A nanobody against 2-desacetyl-2-hydroxyethyl bacteriochlorophyllide A dehydrogenase

The surface this nanobody covers is mostly helical, with hydrophobic side chains lying among acidic and basic ones, and it takes in the target's N-terminus. The target is 2-desacetyl-2-hydroxyethyl bacteriochlorophyllide A dehydrogenase from Desulforamulus putei. All structures and shifts in binding described here are computed, and none has been checked by experiment.

Target sequence: MDVACLVEPLAVCVHAVRKSILKAGDTVAVLGGGPIGLLTAITARYAGASRVFVTEVSESRRDLARSLGFTVIDASQDPEAEILSLTRGNGADVVYEAAGVPATATLATRLVKITGQIVIVGVFKEPAKVDLQAVNFRELSLIGVRVYTPRDYEVAIDMLIKNQEIGRVISHKLPLEQAQEGIELMRGTGHSMKILLQP

Starting nanobody: QVQLQESGGGLVQAGGSLRLSCVASGRSISNWLSVWFRQAPGKERKFVAAIRGDGTLYAESVKGRFTISRDNAKNTVHLQMNSLKPEDTAVYYCHSYDTDSDEMYWGKGTQVTVSS

Predicted structure:
């Protein structure tokens, strides 16, 4: 499997970061250490995040995230307490939800700073519960992102040209089938996105 | 401002070779991201190869058979296509992108047909 198969998944993550409020120097938490999570973390770092936390339940996925230079948090061991300790009680400026499961949907509002943003990158198969009281009382922004634009695809190609070794590690260590299935599902729900790579 | 024109397509037997060229006019594209895409009948446009500076990226289906290159003196991007297969049959599009100005350009495409 080569690095070029990452172009489309990375373009999704580029789109997510470009739609977010992320600014240089910000603290980021990425929920999920699968392909979308790690590519989102890489993109946030590329965009200037000063600290990137990755939460993940799988030890092998945590090991991979750590090898890529991220601060890794065992999602089975009170990740809220650990991230709050590492951020002096404040949480992350931006949280990227990249696992698409109920547990991370619940966790996201507990990890983000007051007035911060949660970006839903993961593809949920069913509705998930979100603490709307937290969204209201802490003035949180909660946004969805979908697929990508032609610009995001070009940025992804450029990133992979410049960072081929990182891409090789990800493509060899993580199966991409679920990321590709998620992209296809997003395309199936919106016909306007099917022409992203046309003139 | 920039215009891209592909050439070098045609009909070739399986196992043969073709060299596609994409000539840019208007401005130099020497420091731009240049990409070849292809589109088979009834299918979506797909990534084939990209070049920027000395860096290249290839789709798995063409790696080892196709080579993207750039001739800055002629403001041209090439795609050398060897060991062609019927599944390589498509319209090939040249695409160039300037990251500094956020400008994107497409050529009109050149047909490649590989007969078995």
């Amino acid at each position: 499997m080569d690095v070029a198969c990452l172009v489309e998944p990375l373009a999704v993550c580029v789109h997510a970061v470009r739609k977010s409020i992320l600014k240089a120097g910000d603290t980021v938490a990425v929920l999920g250490g699968g392909p979308i999570g790690l590519l989102t973390a890489i993109t946030a770092r590329y965009a200037g995040a000063s600290r990137v936390f990755v939460t993940e339940v799988s030890e092998s996925r945590r090991d991979l995230a750590r090898s890529l230079g991220f601060t890794v948090i065992d999602a089975s061991q009170d990740p809220e307490a650990e991230i709050l300790s590492l951020t002096r009680g404040n949480g992350a400026d931006v949280v990227y939800e990249a696992a698409g499961v109920p547990a991370t949907a619940t966790l996201a509002t507990r990890l983000v700073k007051i007035t911060g943003q949660i970006v839903i990158v993961g593809v949920f198969k069913e509705p998930a519960k979100v603490d709307l009281q937290a969204v209201n009382f802490r003035e949180l922004s909660l946004i969805g992102v979908r697929v990508y634009t032609p610009r995001d695809y070009e940025v992804a190609i450029d990133m992979l040209i410049k960072n081929q070794e990182i891409g090789r590690v990800i493509s060899h260590k993580l199966p991409l089938e679920q990321a590709q299935e998620g992209i296809e599902l997003m395309r199936g729900t919106g016909h306007s996105m099917k022409i992203l790579l046309q003139p | 401002q920039v215009q891209l024109q592909e050439s070098g397509g045609g009909l070739v037997q399986a196992g043969g070779s073709l060299r596609l060229s994409c000539v840019a006019s208007g401005r130099s594209i020497s420091n731009w991201l240049s990409v070849w895409f292809r589109q088979a009948p009834g299918k979506e446009r797909k990534f084939v190869a990209a070049i920027r500076g000395d860096g290249t990226l290839y789709a798995e289906s063409v790696k080892g058979r196709f080579t993207i290159s750039r001739d800055n003196a002629k403001n041209t991007v090439h795609l050398q296509m060897n060991s062609l297969k019927p599944e390589d049959t498509a319209v090939y599009y040249c695409h160039s992108y300037d990251t500094d100005s956020d400008e994107m350009y497409w050529g009109k495409g050149t047909q490649v047909t590989v007969s078995s």

Numbering runs sequentially along each chain, with no antibody scheme. Target residues are always labelled as such, and all others are the binder's. In the starting model, the three CDRs meet the stretch from target P150 to Q164, while framework residues also reach the target's C-terminal region. Each candidate is built on the running best and compared with it.

1. R52D leaves computed binding about where it was. In CDR2, R52 forms a salt bridge with target D158 but also sits near the positive charge of target K162. Aspartate gives up both, lying close to the like charge of target D158 and resting against target I161. The gains and losses may cancel, and the salt bridge itself appears dispensable. The starting design remains the running best.

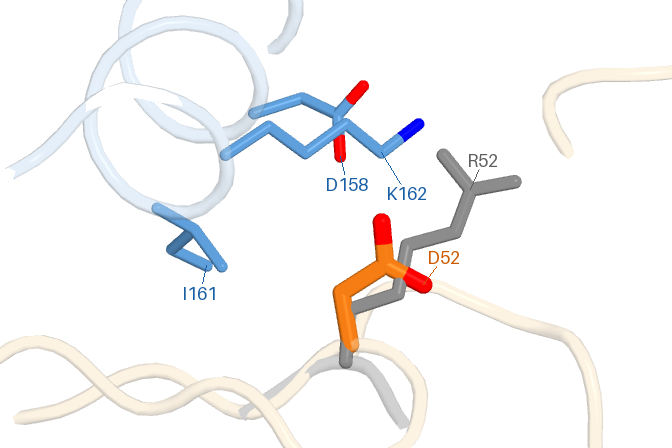
R52D beside target D158, I161 and K162, with the old side chain in gray, the new one in orange and target residues in blue. Each close-up shows one of several predicted models, with close polar atoms joined by dashes; some don't hold up in repeat predictions, and the text doesn't count them.

2. T56F comes out level in the prediction. This CDR2 residue hydrogen-bonds to target Q164 through the backbone, and the bond survives the swap, which may be why a much larger side chain is tolerated. Framework E44 picks up a contact with target M193, to no evident benefit. The change is not kept.

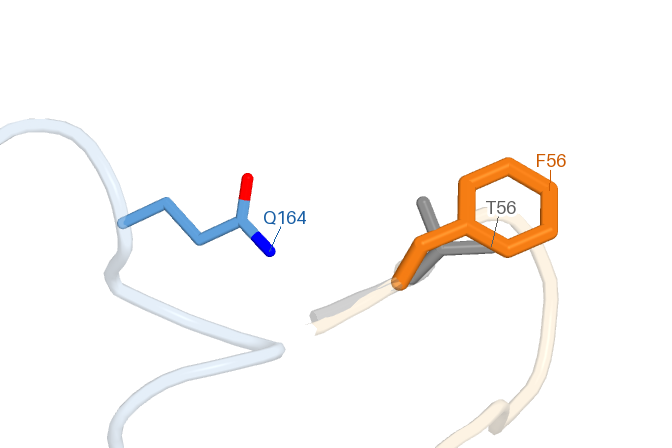
T56F with target Q164.

3. L57F is expected to reduce affinity. L57, also in CDR2, nestles against target V3 and A4 near the N-terminus. With phenylalanine the complex cannot be modelled reliably, so there are no new contacts to interpret. A rigid ring may simply fit this spot less well than a branched aliphatic chain. Leucine stays.

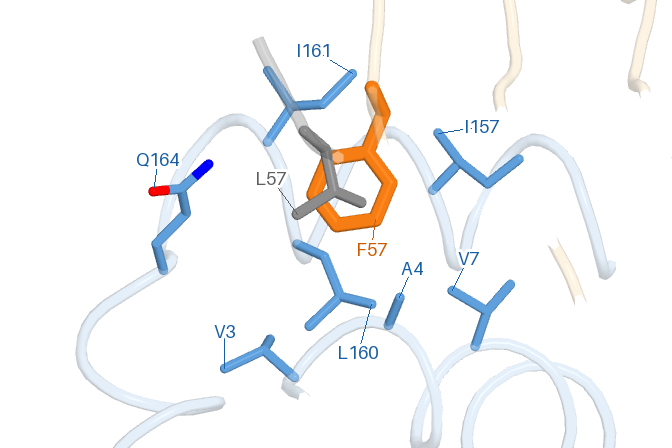
L57F among target V3, A4, V7, I157, L160, I161 and Q164.

4. With A50V, computed binding drops sharply. The methyl group of A50 in CDR2 just grazes target I157 and I161. Valine might seem a natural partner for two isoleucines, but the variant has no dependable placement on the target. The likely reading is that there is no room for two more methyl groups, and alanine is retained.

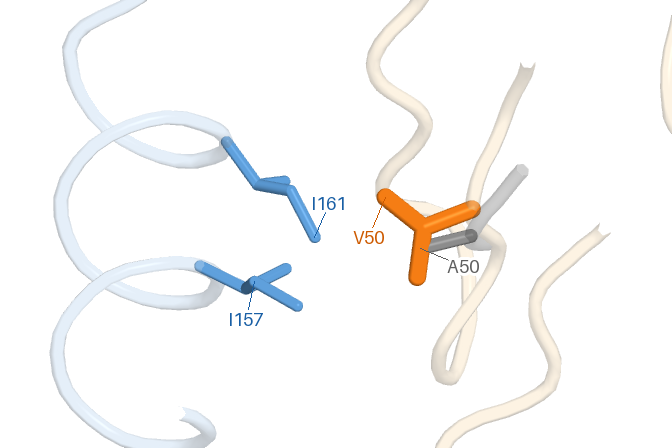
A50V next to target I157 and I161.

5. L57N comes out far behind in the prediction and is dropped. Asparagine is close to leucine in size, but it offers a polar amide where leucine meets the nonpolar target V3 and A4. The binding geometry becomes uncertain, so the cost of burying that amide is only an inferred explanation.

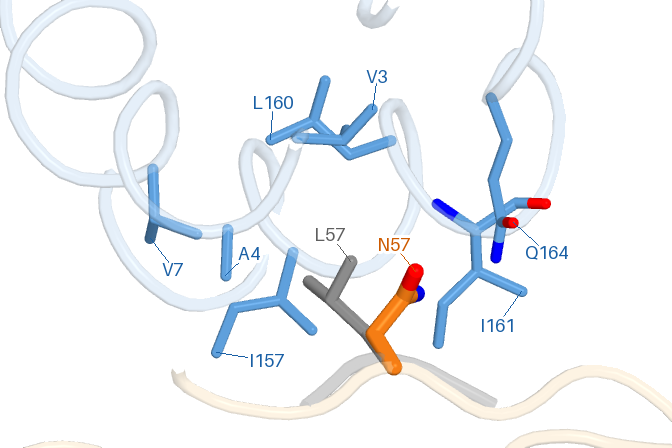
L57N laid onto the earlier design's pose, with target V3, A4, V7, I157, L160, I161 and Q164.

6. T99I is expected to enhance affinity. T99 in CDR3 has no consistent contact with the target, whereas isoleucine brushes target R151 and V155. A larger, nonpolar side chain plausibly suits the valine and the aliphatic stem of the arginine. The new contacts are light, however, and V35 loses its contact with target I157, so the structure explains the gain only in part. This candidate becomes the running best.

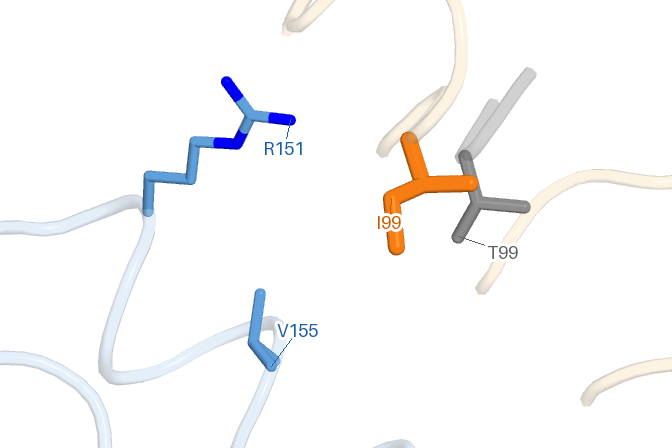
T99I with target R151 and V155.

7. L57A sends computed binding down steeply and is discarded. In the running best, L57 leans on target V3. Alanine probably cannot reach that far, although the variant gives no trustworthy structure to confirm it. Together with the phenylalanine and asparagine results, this suggests that position 57 needs leucine's size and shape as well as its hydrophobicity.

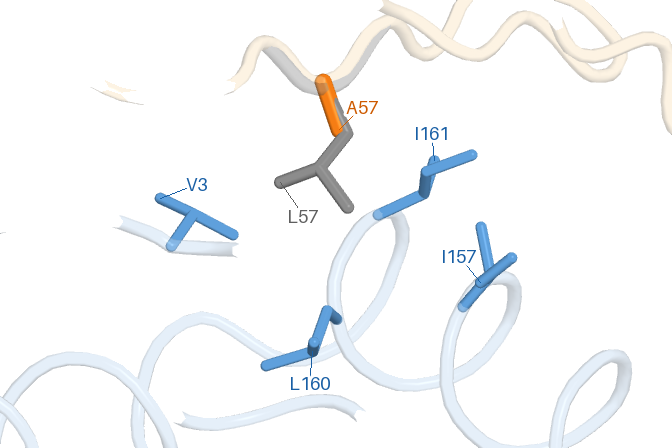
L57A laid onto the earlier design's pose, with target V3, I157, L160 and I161.

8. G55S falls behind in the prediction. G55 in CDR2 only skims target I161. Serine makes fuller contact with it, and V35 regains target I157, so the contacts do not account for the loss. The loop may need glycine's backbone freedom, or a hydroxyl may be poorly placed beside an isoleucine. Glycine stays.

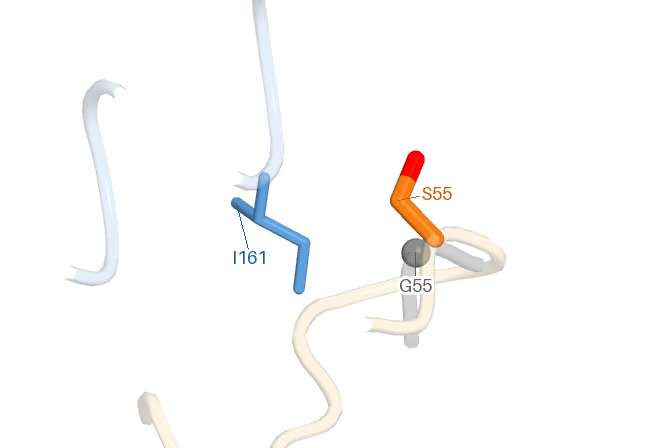
G55S beside target I161.

9. G55V is expected to reduce affinity greatly. Glycine's light touch on target I161 gives way to a complex too uncertain to read. Since a nonpolar side chain fares even worse than serine, polarity alone cannot be the trouble at this position. Tight space or a backbone conformation that favors glycine would fit both results. The running best is unchanged.

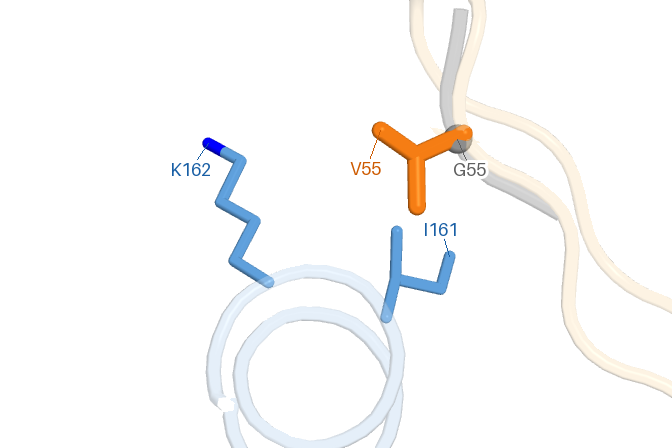
G55V laid onto the earlier design's pose, with target I161 and K162.

10. L33Y+T56D comes out far behind in the prediction. In the running best, L33 in CDR1 lies against target E154 and I157, and T56 is in marginal contact with target I161. Neither new side chain can be placed with confidence. Tyrosine could crowd the helix, and aspartate could be unwelcome near a hydrophobic residue, but the two effects cannot be separated. Neither change is kept.

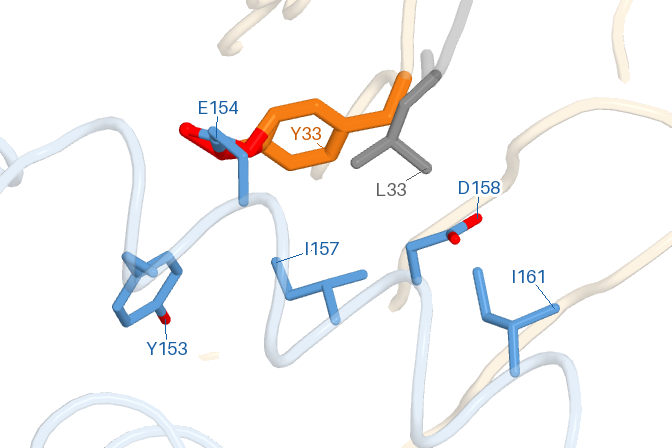
L33Y with target Y153, E154, I157, D158 and I161.

11. With M104R, computed binding goes up by a large margin. M104 in CDR3 rests on target P150 and R151. Arginine keeps the proline contact, lies along target E154 and forms a salt bridge with it. Its long stem can apparently stand in for methionine while its tip supplies a complementary charge. Elsewhere, V35 meets target I157 again and R45 contacts target Q198. D102 comes near the like charge of target E154, a repulsion the arginine may soften. M104R joins T99I in the running best.

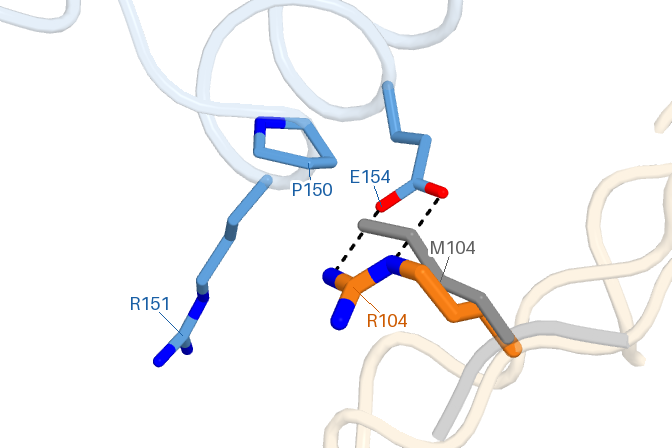
M104R with target P150, R151 and E154.

12. G55Q+T56F lowers computed binding, and both changes are dropped. Glutamine presses on target I161 where glycine hardly reaches it, and F56 preserves the backbone hydrogen bond to target Q164. R104 also gains contact with target R151, and W106 with target Q198, so the contacts alone do not explain the decline. T56F is neutral by itself in the starting design and the other replacements of G55 lose ground, which makes G55Q the likelier cause.

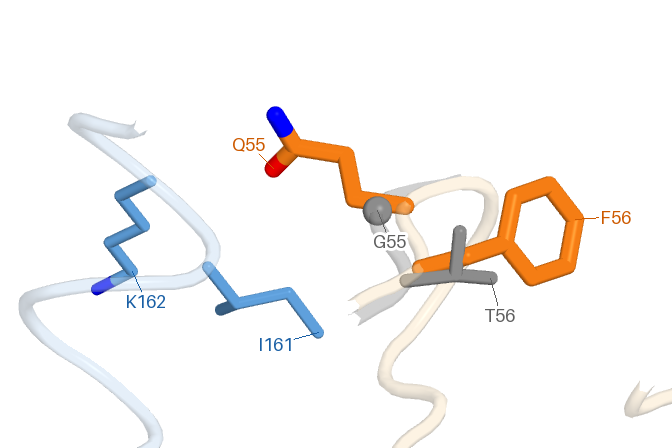
G55Q+T56F near target I161 and K162.

13. R52Y ends up far behind in the prediction. The salt bridge and packing with target D158 disappear, and tyrosine makes only a glancing contact with target E154. The binder shifts on the target, with R104 losing its packing against target E154 and W106 its contact with target P199. Aspartate at 52 also removes the salt bridge yet does no harm in the starting design, so the bulky ring and the accompanying shift are the more probable problem. R52 stays.

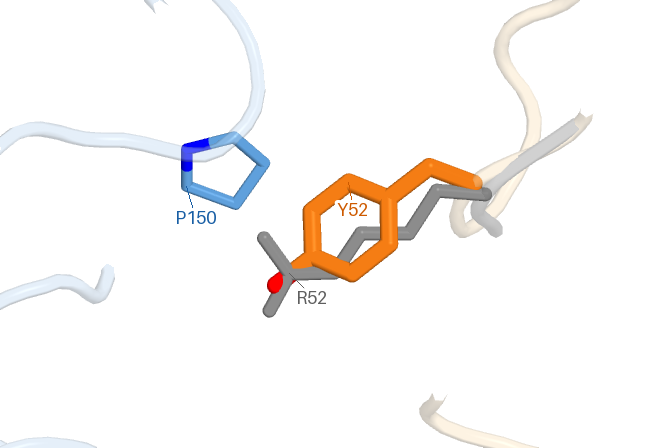
R52Y with target P150, the old binder laid onto the new pose.

14. Y97A+D100R comes out ahead in the prediction. Both changes are in CDR3. Alanine maintains the contact that tyrosine makes with target E154, and position 100, previously without a stable partner, now lightly touches target R151. The more visible difference is at I99, which gains a backbone hydrogen bond to target R151 and settles against target E154 and V155. The pair may let the loop sit closer to the helix, but neither change is tested alone, so neither can take the credit. Both enter the running best.

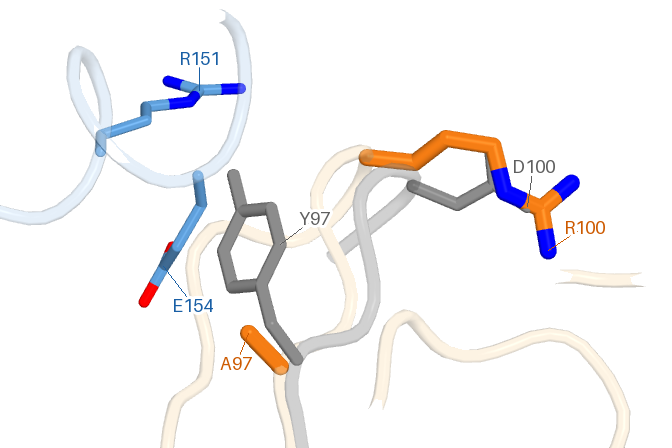
Y97A+D100R with target R151 and E154.

15. R104M, a return to the starting residue, is expected to reduce affinity. Methionine still contacts target P150 and E154, but the salt bridge and the contact with target R151 are gone. I99 also loses its packing with target V155, as does D102 with target R151. Arginine is thus favored in two different backgrounds, which supports a role for its charge, and it is retained.

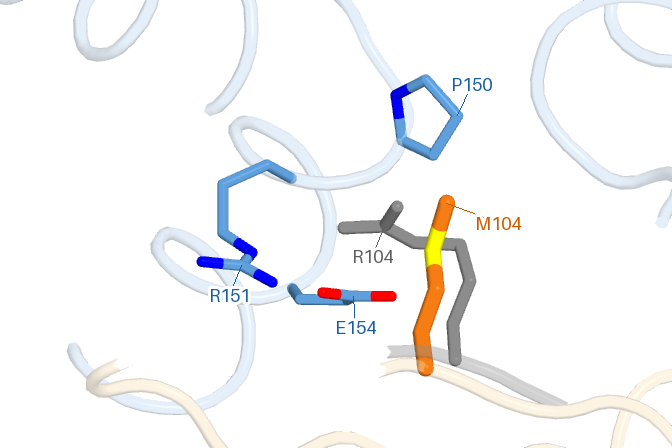
R104M with target P150, R151 and E154.

16. With L33N, computed binding goes down heavily. Leucine's packing against target E154 and I157 is replaced by a hydrogen bond to the backbone of target E154, while F37 gains a contact with target L197. The new polar bond seems a poor trade for nonpolar cover over the helix. The change is not kept.

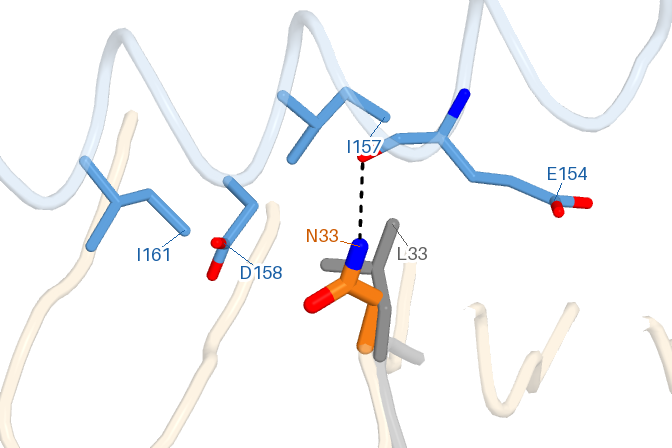
L33N with target E154, I157, D158 and I161.

The best design overall is candidate 14, which carries Y97A+T99I+D100R+M104R. It comes out far ahead of the start in the prediction, and its interface is modelled with confidence.

Final nanobody: QVQLQESGGGLVQAGGSLRLSCVASGRSISNWLSVWFRQAPGKERKFVAAIRGDGTLYAESVKGRFTISRDNAKNTVHLQMNSLKPEDTAVYYCHSADIRSDERYWGKGTQVTVSS

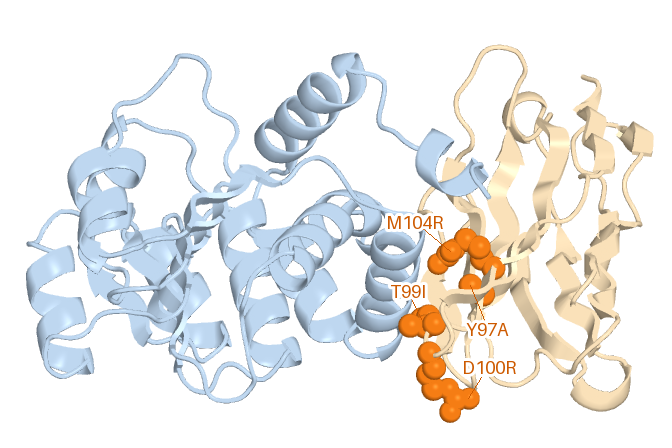
The whole final complex, with the target in pale blue, the binder in pale orange and the side chains that differ from the start as orange spheres.

For this target, the predictions favor a CDR3 fitted closely to the helix around target P150, R151, E154 and V155, which is where all the retained changes lie. The clearest preference is arginine at 104, pairing with target E154. Isoleucine at 99 is also favored, as are alanine at 97 and arginine at 100 taken together. In the final model, H95 hydrogen-bonds to target E154, D102 and E44 form salt bridges with target R151 and R187 respectively, and F37 and F47 cover target Y153 and I157, although no candidate tests these positions.

In CDR1 and CDR2, the predictions favor keeping the existing nonpolar fit: leucine at 33 against target E154 and I157, leucine at 57 against target V3, A4 and L160, alanine at 50 and glycine at 55. Position 56 tolerates phenylalanine and position 52 aspartate, without gain. The predictions argue against enlarging 50 or 55, putting tyrosine at 52, making 33 or 57 polar, and either shrinking or enlarging 57. An extra contact or hydrogen bond in a model does not by itself mean better predicted binding.